The target is an AlpA family transcriptional regulator from Gammaproteobacteria, possibly one domain of a longer protein. Proteins of this family are small DNA-binding regulators of gene expression.

Target sequence: MTHAVAVTHSNGFSCPGNWSTVQQLCRLYQVSRTTWWRWSKAPGFPAPVRFGRAVRWDAAAVEAFLTQREV

The binder is a nanobody, which reaches its target mainly through three loops, CDR1 to CDR3. Residues are numbered sequentially along each chain.

Starting nanobody: QVQLQESGGGLEQPGGSLRLSCATSGVTGILLGVGWYRQAPGKQRELVATFDILGGRDYADFVEGRFTISRDNAKNTVYLQMNGLRPEDTAVYYCHAAIFDRGLRRVYDYWGQGTQVTVSS

Here is the predicted structure of the unmutated complex.
């Protein structure tokens, strides 16, 4: 996998997914941090990736997961 | 187009019960949640209860365990069971849906027309 070796940039990494913070995802889906936390514990919910203190989700994987729950 | 059809409102005595229903149809995005809000005369609309896409339920503090939100997946219907009704619960109750539009990548809010709940004193 060509994970962006330019991970030294704070933003704009070339990754196979669209990496987002919890704040960005809560804003996108208009949910509270408490709701997000509950979602993240659901079976099959995409696991976050950790880089030091930073926690990121694959936004595309999250959208795919939610899409399968409602059609 | 998205439609929210509320029913079940009416007049009830203190301590009584009502069940509100909200049927959703025409949803083409991701239905993130369905909820109930209420608005009494002269007051701002306030959250009562929500049921989210993963089955999570949230209630306002004033509910105090008296109301229960639930979903019948076969009927695309969300219910609010209201027990122990008080005169303070008198309000118009609105169904609300939060739907994520995948094309525009944005959440849109949809509202029903409301159903009146009146609890006599």
């Amino acid at each position: 996998m060509t994970h962006a070796v330019a991970v030294t940039h704070s933003n704009g990494f070339s990754c196979p997914g669209n990496w987002s913070t919890v704040q960005q995802l809560c804003r996108l889906y208009q949910v509270s941090r408490t709701t997000w936390w509950r979602w993240s514990k659901a079976p099959g919910f995409p696991a976050p990736v950790r880089f030091g203190r930073a926690v990121r989700w694959d936004a595309a994987a999250v959208e795919a997961f939610l899409t399968q729950r409602e059609v | 187009q998205v439609q929210l059809q509320e029913s079940g409102g009416g007049l009830e005595q203190p301590g009584g019960s009502l069940r509100l229903s909200c049927a959703t149809s025409g949803v083409t995005g991701i239905l993130l949640g369905v909820g109930w809000y209420r608005q009494a005369p002269g007051k701002q609309r306030e959250l009562v209860a929500t049921f989210d896409i993963l089955g999570g339920r949230d209630y306002a503090d004033f509910v105090e365990g008296r109301f229960t939100i639930s979903r019948d997946n076969a009927k695309n219907t969300v219910y609010l069971q209201m027990n122990g009704l008080r005169p303070e619960d008198t309000a118009v109750y609105y169904c609300h849906a939060a739907i994520f539009d995948r094309g525009l990548r944005r959440v849109y809010d949809y509202w029903g027309q409301g159903t009146q709940v009146t609890v006599s004193s």

The site is mostly helical. It offers a greasy, aromatic surface (L28, Y29, W39, F65, L66) edged with charge: R38 and R69 are positive, E63 and E70 negative. Q30, V31, A42 and F45 sit in neighbouring loops.

In the starting model, CDR1 places I30 against L66 and T67, L31 against E70, and L32 against Y29. In CDR2, D52 and D58 both form salt bridges with R38, while I53 and L54 cover W39 and its surroundings. In CDR3, F100 rests on L28 and Y29, V107 on Y29 and Q30, and R105 pairs with E63.

Each design below changes the parent sequence, which is replaced only when a design is predicted to do better. Structures and outcomes alike are computed; no experiment has tested any of them.

### I53S

This change is in CDR2, where I53 touches the target's W39, L66, R69 and the carbon chain of E70. Serine is predicted to weaken binding, so the parent sequence stays. S53 keeps only faint contact with W39, L66 and R69. The likely reason is size and polarity: serine is too small and too polar to replace isoleucine on a greasy patch.

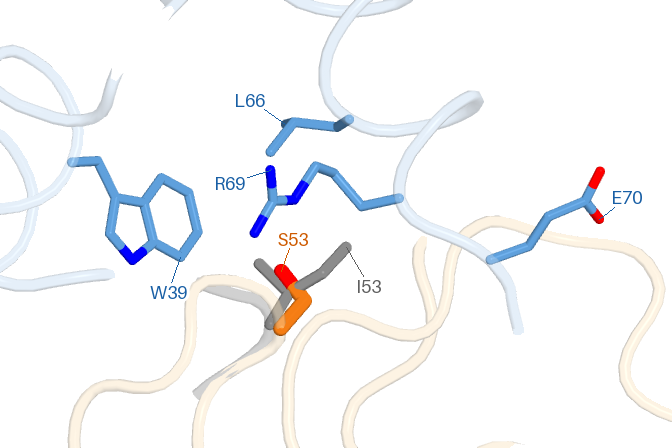
I53S, with the old side chain in gray, the new one in orange and the target's W39, L66, R69 and E70 in blue. Throughout, dashed lines are the polar contacts of just the one model drawn; only those that persist from model to model count as bonds in the text.

### L54I + F100D

L54 in CDR2 lies against W39, F65 and R69 of the target; F100 in CDR3 covers L28 and Y29. Changing both brings a large predicted loss, and neither change is kept. The model no longer settles on a reliable placement, so there are no new contacts to read. A negative charge where an aromatic ring met greasy residues is a plausible problem, but the pair was not separated.

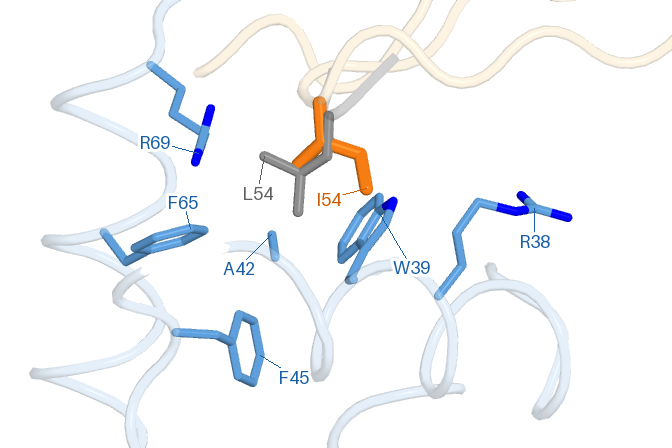
L54I beside the target's R38, W39, A42, F45, F65 and R69.

### I30G + R102T

In CDR1, I30 sits on L66 and T67. R102, in CDR3, makes only light contact with E63 and T67. Together the changes give a predicted loss, and the parent sequence is unchanged. T102 now rests on T67 and F100 reaches E63, but G30 scarcely meets T67, and I53 loses W39 and L66. Glycine has no side chain to fill the space, which probably contributes.

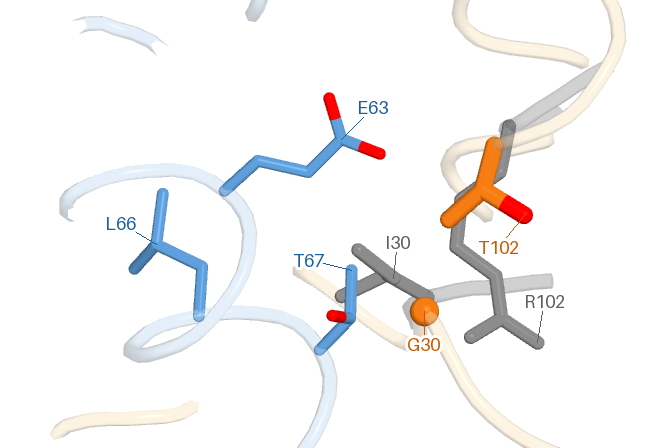
I30G and R102T near the target's E63, L66 and T67.

### A98S

A98 is in CDR3 and has no steady contact with the target. Predicted affinity increases with serine here, and A98S joins the parent sequence. S98 does not touch the target either, so the contacts leave the gain unexplained. Any benefit may come from within the nanobody itself.

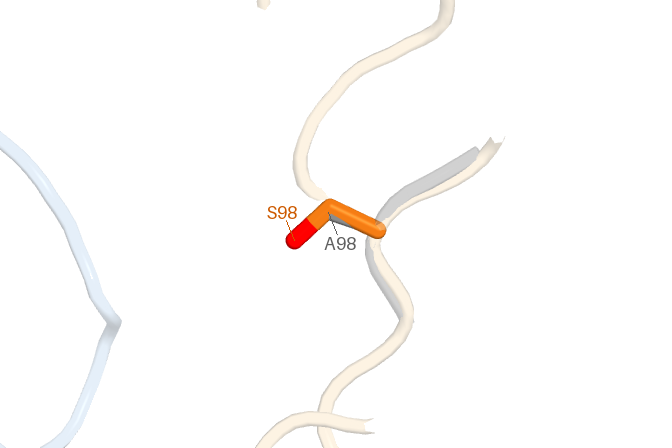
A98S, with no target residue close enough to be drawn.

### I53V + L54W

These neighbours in CDR2 both lean on W39 and R69. I53 also meets L66 and V71, and L54 meets F65. The modelled interaction gets much weaker, and both changes are dropped. No trustworthy pose emerges, so the contacts cannot say which change matters more. One possibility is that tryptophan is too bulky for the space leucine fills.

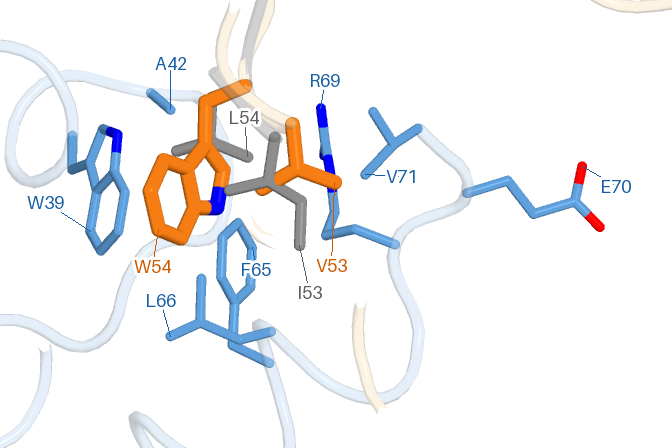
I53V and L54W laid onto the earlier pose, with the target's W39, A42, F65, L66, R69, E70 and V71.

### L31I + R105L

L31 in CDR1 touches the target's V71, and R105 in CDR3 holds a salt bridge with E63. The pair is predicted to weaken binding, leaving the parent sequence as it was. I31 has no steady contact, and L105 only grazes L28 and E63. In CDR2, D58 also loses its salt bridge with R38. Leucine carries no charge to pair with E63, a likely part of the loss.

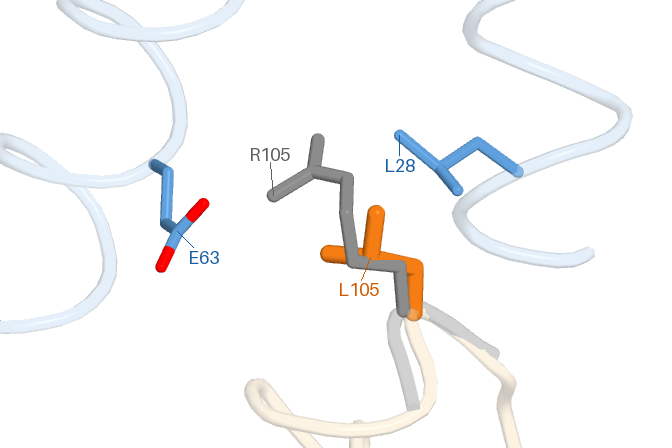
R105L beside the target's L28 and E63.

### L32I + D109H

L32 in CDR1 rests on Y29, while D109 in CDR3 has no steady target contact. This design shows a predicted gain, and both changes enter the parent sequence. I32 keeps Y29 and adds W39; H109 forms a hydrogen bond to Q30. The added contacts fit the result, though the two changes were not tried apart.

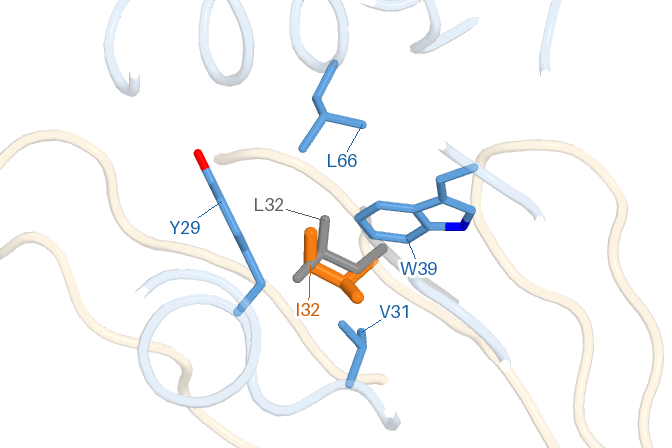
L32I among the target's Y29, V31, W39 and L66.

### G29R + F100W

G29 in CDR1 only brushes E70, and F100 covers L28 and Y29. A large predicted loss follows, and neither change is carried forward. On paper the contacts look richer: W100 keeps L28 and Y29 and adds a hydrogen bond to E63, while R102 gains a salt bridge with E70. I53 does lose L66, but that hardly accounts for so large a drop. The contacts do not explain it.

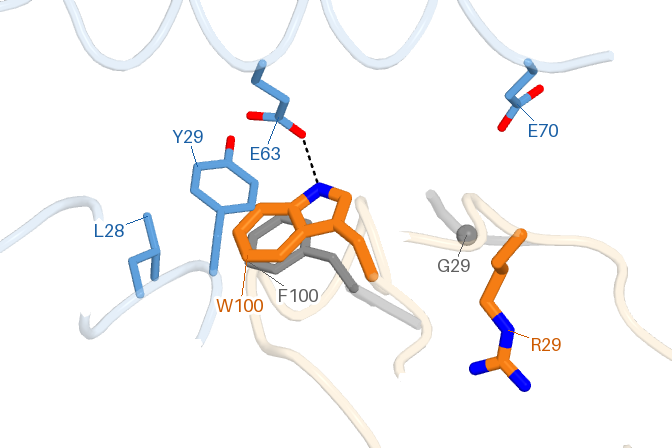
G29R and F100W near the target's L28, Y29, E63 and E70.

### I30L

This change returns to CDR1, where I30 meets L66 and T67. Predicted affinity is essentially unchanged, so the parent sequence keeps isoleucine. L30 holds both contacts and adds E70, and L54 gains L66, while I53 gives up R69. Leucine and isoleucine are similar in size and greasiness, which fits a near-neutral swap.

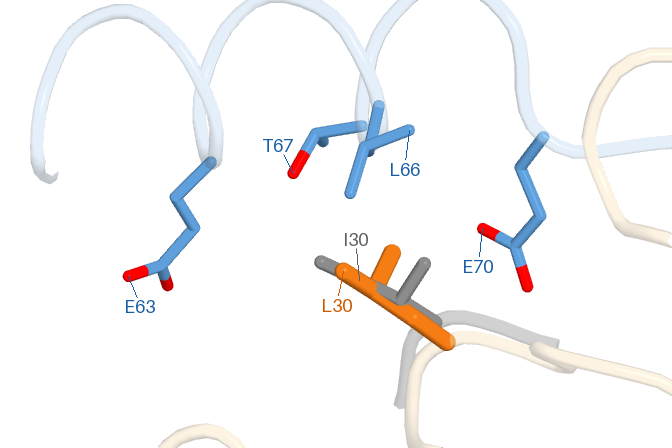
I30L beside the target's E63, L66, T67 and E70.

### I30L + G33I + G103R + L104R

The same I30L change now comes with three others. G33 in CDR1, and G103 and L104 in CDR3, have no steady target contact. The combination is predicted to strengthen binding, and all four changes join the parent sequence. L30 again reaches E70, and I33 lightly meets Q30 and V31. Neither new arginine has a steady contact. Since I30L alone was close to neutral, the gain probably depends on the other changes or on the combination, but the contacts do not show how.

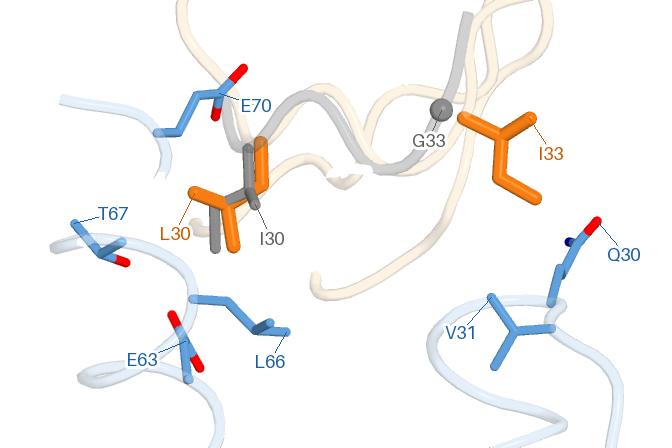
I30L and G33I near the target's Q30, V31, E63, L66, T67 and E70.

### L30F + G56Y

L30 now touches L66, T67 and E70, and G56 in CDR2 lies just within reach of R38. With both replaced, the modelled interaction gets weaker, and the parent sequence stands. F30 meets Y29, E63, L66 and E70, and Y56 covers R38 and W39. Yet D52 loses its salt bridge with R38. The bulk of Y56 beside that pair may disturb it, though F30 changes at the same time.

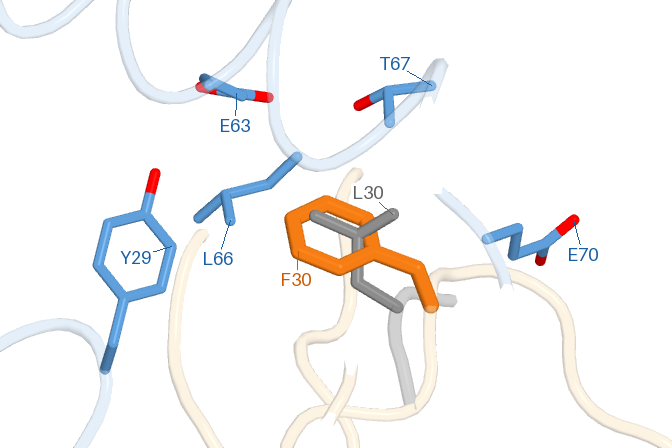
L30F among the target's Y29, E63, L66, T67 and E70.

### G29S + L31G

Both changes are in CDR1. G29 lightly touches E70, and L31 has no steady contact in this parent sequence. The design suffers a large predicted loss and is set aside. S29 behaves much like G29, G31 makes a hydrogen bond to E70 through its backbone, and L54 gains F45. The contacts therefore do not explain the drop; glycine's flexibility could loosen the loop, but that is only a guess.

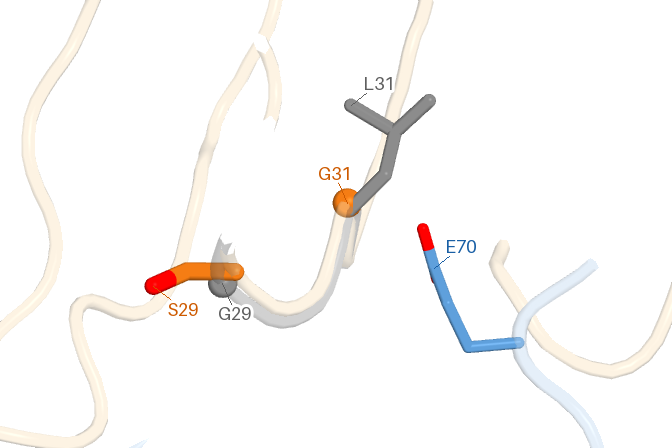
G29S and L31G beside the target's E70.

### I53V + G56L + D58L + V107A

Three of these changes are in CDR2: I53 covers W39 and L66, G56 brushes R38, and D58 pairs with R38. V107, in CDR3, touches Y29 and Q30. Predicted affinity decreases sharply, and nothing is kept. V53 loses L66, and the salt bridges from both D52 and D58 to R38 disappear. A107 retains its neighbours and adds a backbone hydrogen bond. Losing the charge pairing at R38 is a likely contributor, though four changes are mixed here.

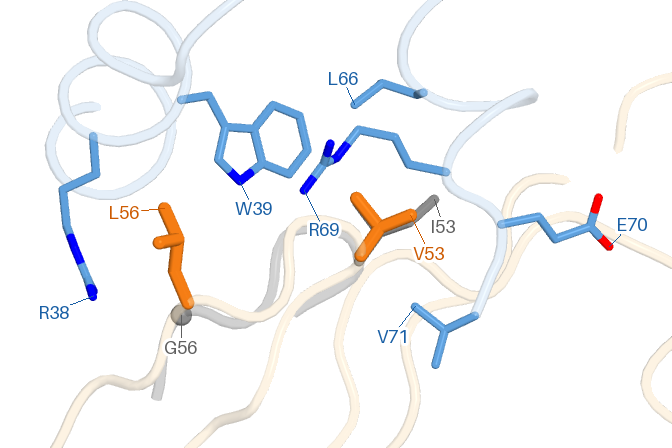
I53V and G56L near the target's R38, W39, L66, R69, E70 and V71.

### D58I + F100R

D58 pairs with R38, and F100 rests on L28 and Y29. This design is predicted to weaken binding, so the parent sequence does not move. I58 only grazes T35. R100 forms a salt bridge with E63, but R105 loses its own, and the whole pose shifts. One charge pair seems to replace another while the pairing from D58 is lost, which fits a net loss.

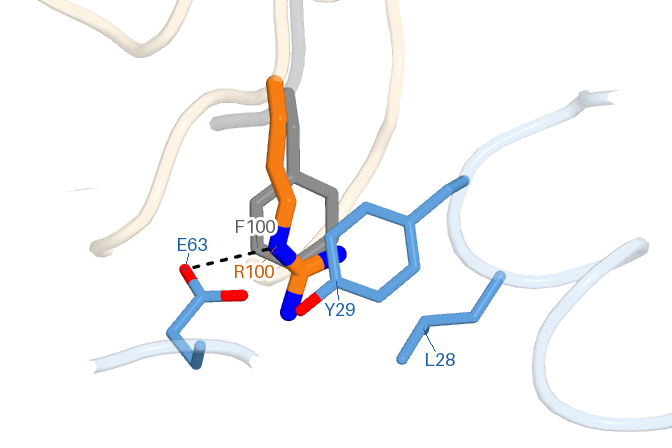
F100R beside the target's L28, Y29 and E63.

### I53Q + G56I

I53 covers W39 and L66, and G56 sits lightly by R38. Replacing both produces a large predicted loss, and the changes go no further. Q53 forms a hydrogen bond to the backbone of L66 and touches R69, but gives up the greasy contact with W39. I56 presses on R38, and D52 loses its salt bridge there. The new hydrogen bond apparently does not make up for these losses.

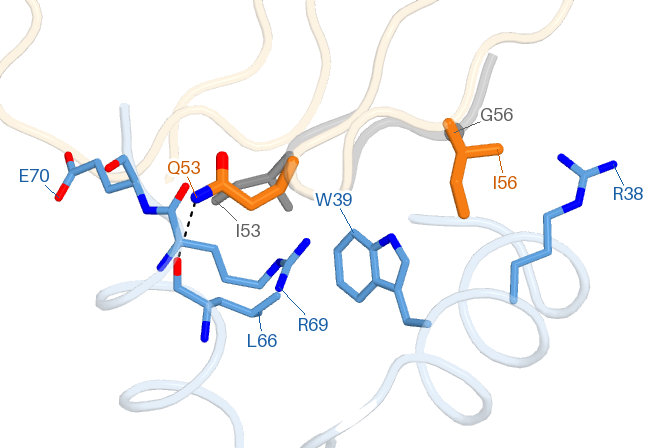
I53Q and G56I near the target's R38, W39, L66, R69 and E70.

### D52M + L54M

D52 forms a salt bridge with R38 and a hydrogen bond to W39. L54 covers W39, F65, L66 and R69. The modelled interaction becomes far weaker, and the parent sequence is retained. M54 keeps all of L54's contacts, whereas M52 touches only T35. Methionine has no charge to offer R38, so D52M is the likelier source of the loss, though the two were not tried apart.

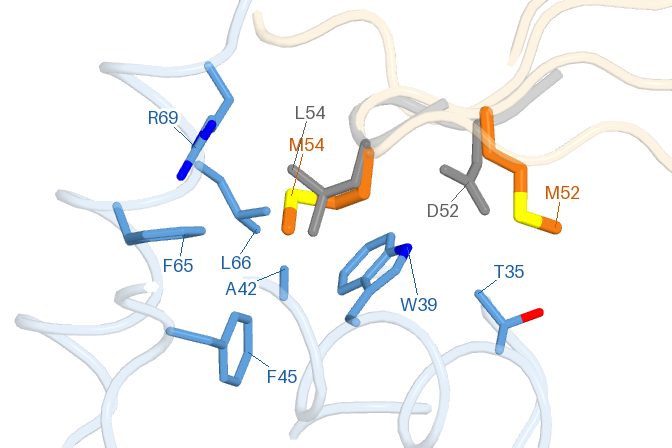
D52M and L54M among the target's T35, W39, A42, F45, F65, L66 and R69.

### I53N

Here I53, resting on W39 and L66, is changed alone. Asparagine gives a predicted loss, and isoleucine stays. N53 contacts R69 instead, D52 picks up T35, and L30 lets go of T67. A polar side chain is a poor match for the greasy surface that isoleucine covered.

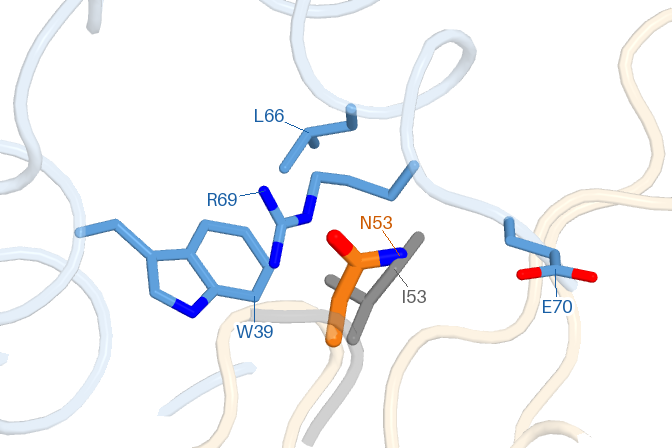
I53N beside the target's W39, L66, R69 and E70.

### G29H + I33L + I53S + F100K

G29 brushes E70, I33 lightly meets Q30 and V31, I53 covers W39 and L66, and F100 covers L28 and Y29. The four changes together bring a large predicted loss, and none is adopted. The model gives no dependable placement, so no single change can be blamed. Two greasy contact residues do become polar or charged at once, which may well contribute.

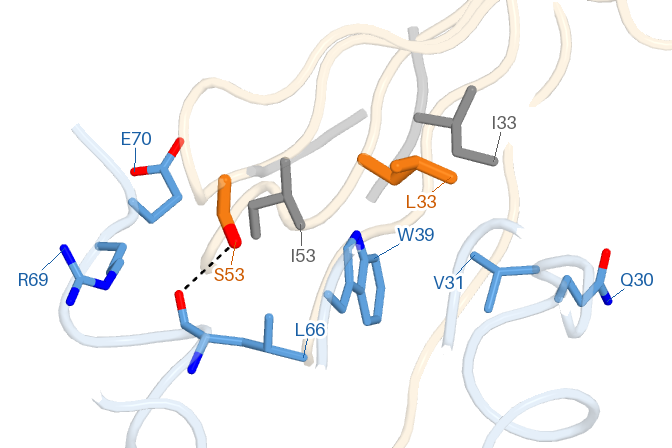
I33L and I53S near the target's Q30, V31, W39, L66, R69 and E70.

### The best design

The best design overall carries A98S, L32I, D109H, I30L, G33I, G103R and L104R. Its predicted improvement over the starting nanobody is large, and its modelled interface is confident.

Final sequence: QVQLQESGGGLEQPGGSLRLSCATSGVTGLLIIVGWYRQAPGKQRELVATFDILGGRDYADFVEGRFTISRDNAKNTVYLQMNGLRPEDTAVYYCHASIFDRRRRRVYHYWGQGTQVTVSS

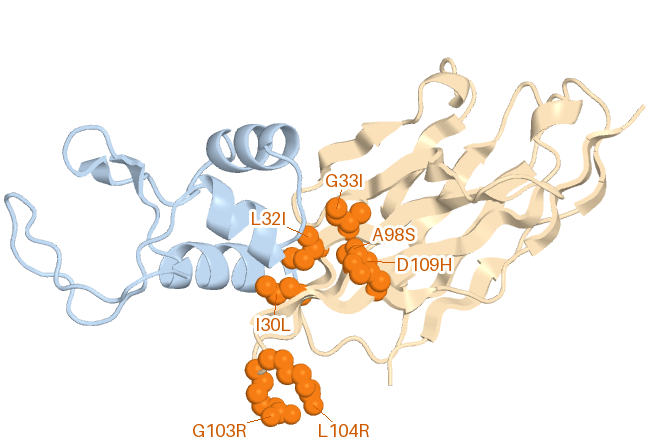
The whole final complex, with the target in pale blue, the binder in pale orange and the side chains that differ from the start as orange spheres.

### What this target wants from a binder

The predictions favor a greasy centre with charges placed around it. Position 53 is the clearest case: isoleucine against W39 and L66 is preferred, and serine and asparagine each lose when tried alone. Valine and glutamine also appear only in losing combinations. Leucine at 54 and phenylalanine at 100 look worth keeping, though their replacements were always tested alongside other changes. Position 30 accepts isoleucine or leucine about equally, while glycine and phenylalanine appear only in weaker designs. Isoleucine at 32 suits Y29 and W39.

Around that centre, the target's R38 calls for negative side chains, supplied by D52 and D58, and its E63 calls for a positive one, supplied by R105. Designs that remove any of these are all predicted to be weaker, though never with that change alone. Glycine at 56 seems best left small: each larger residue tried there coincides with the loss of D52's salt bridge, again in mixed designs.

Contacts are not the whole story. A98S helps without touching the target, and G29R + F100W loses despite added contacts. The predictions favor keeping the greasy core and its charge pairs, and testing changes outside them one at a time.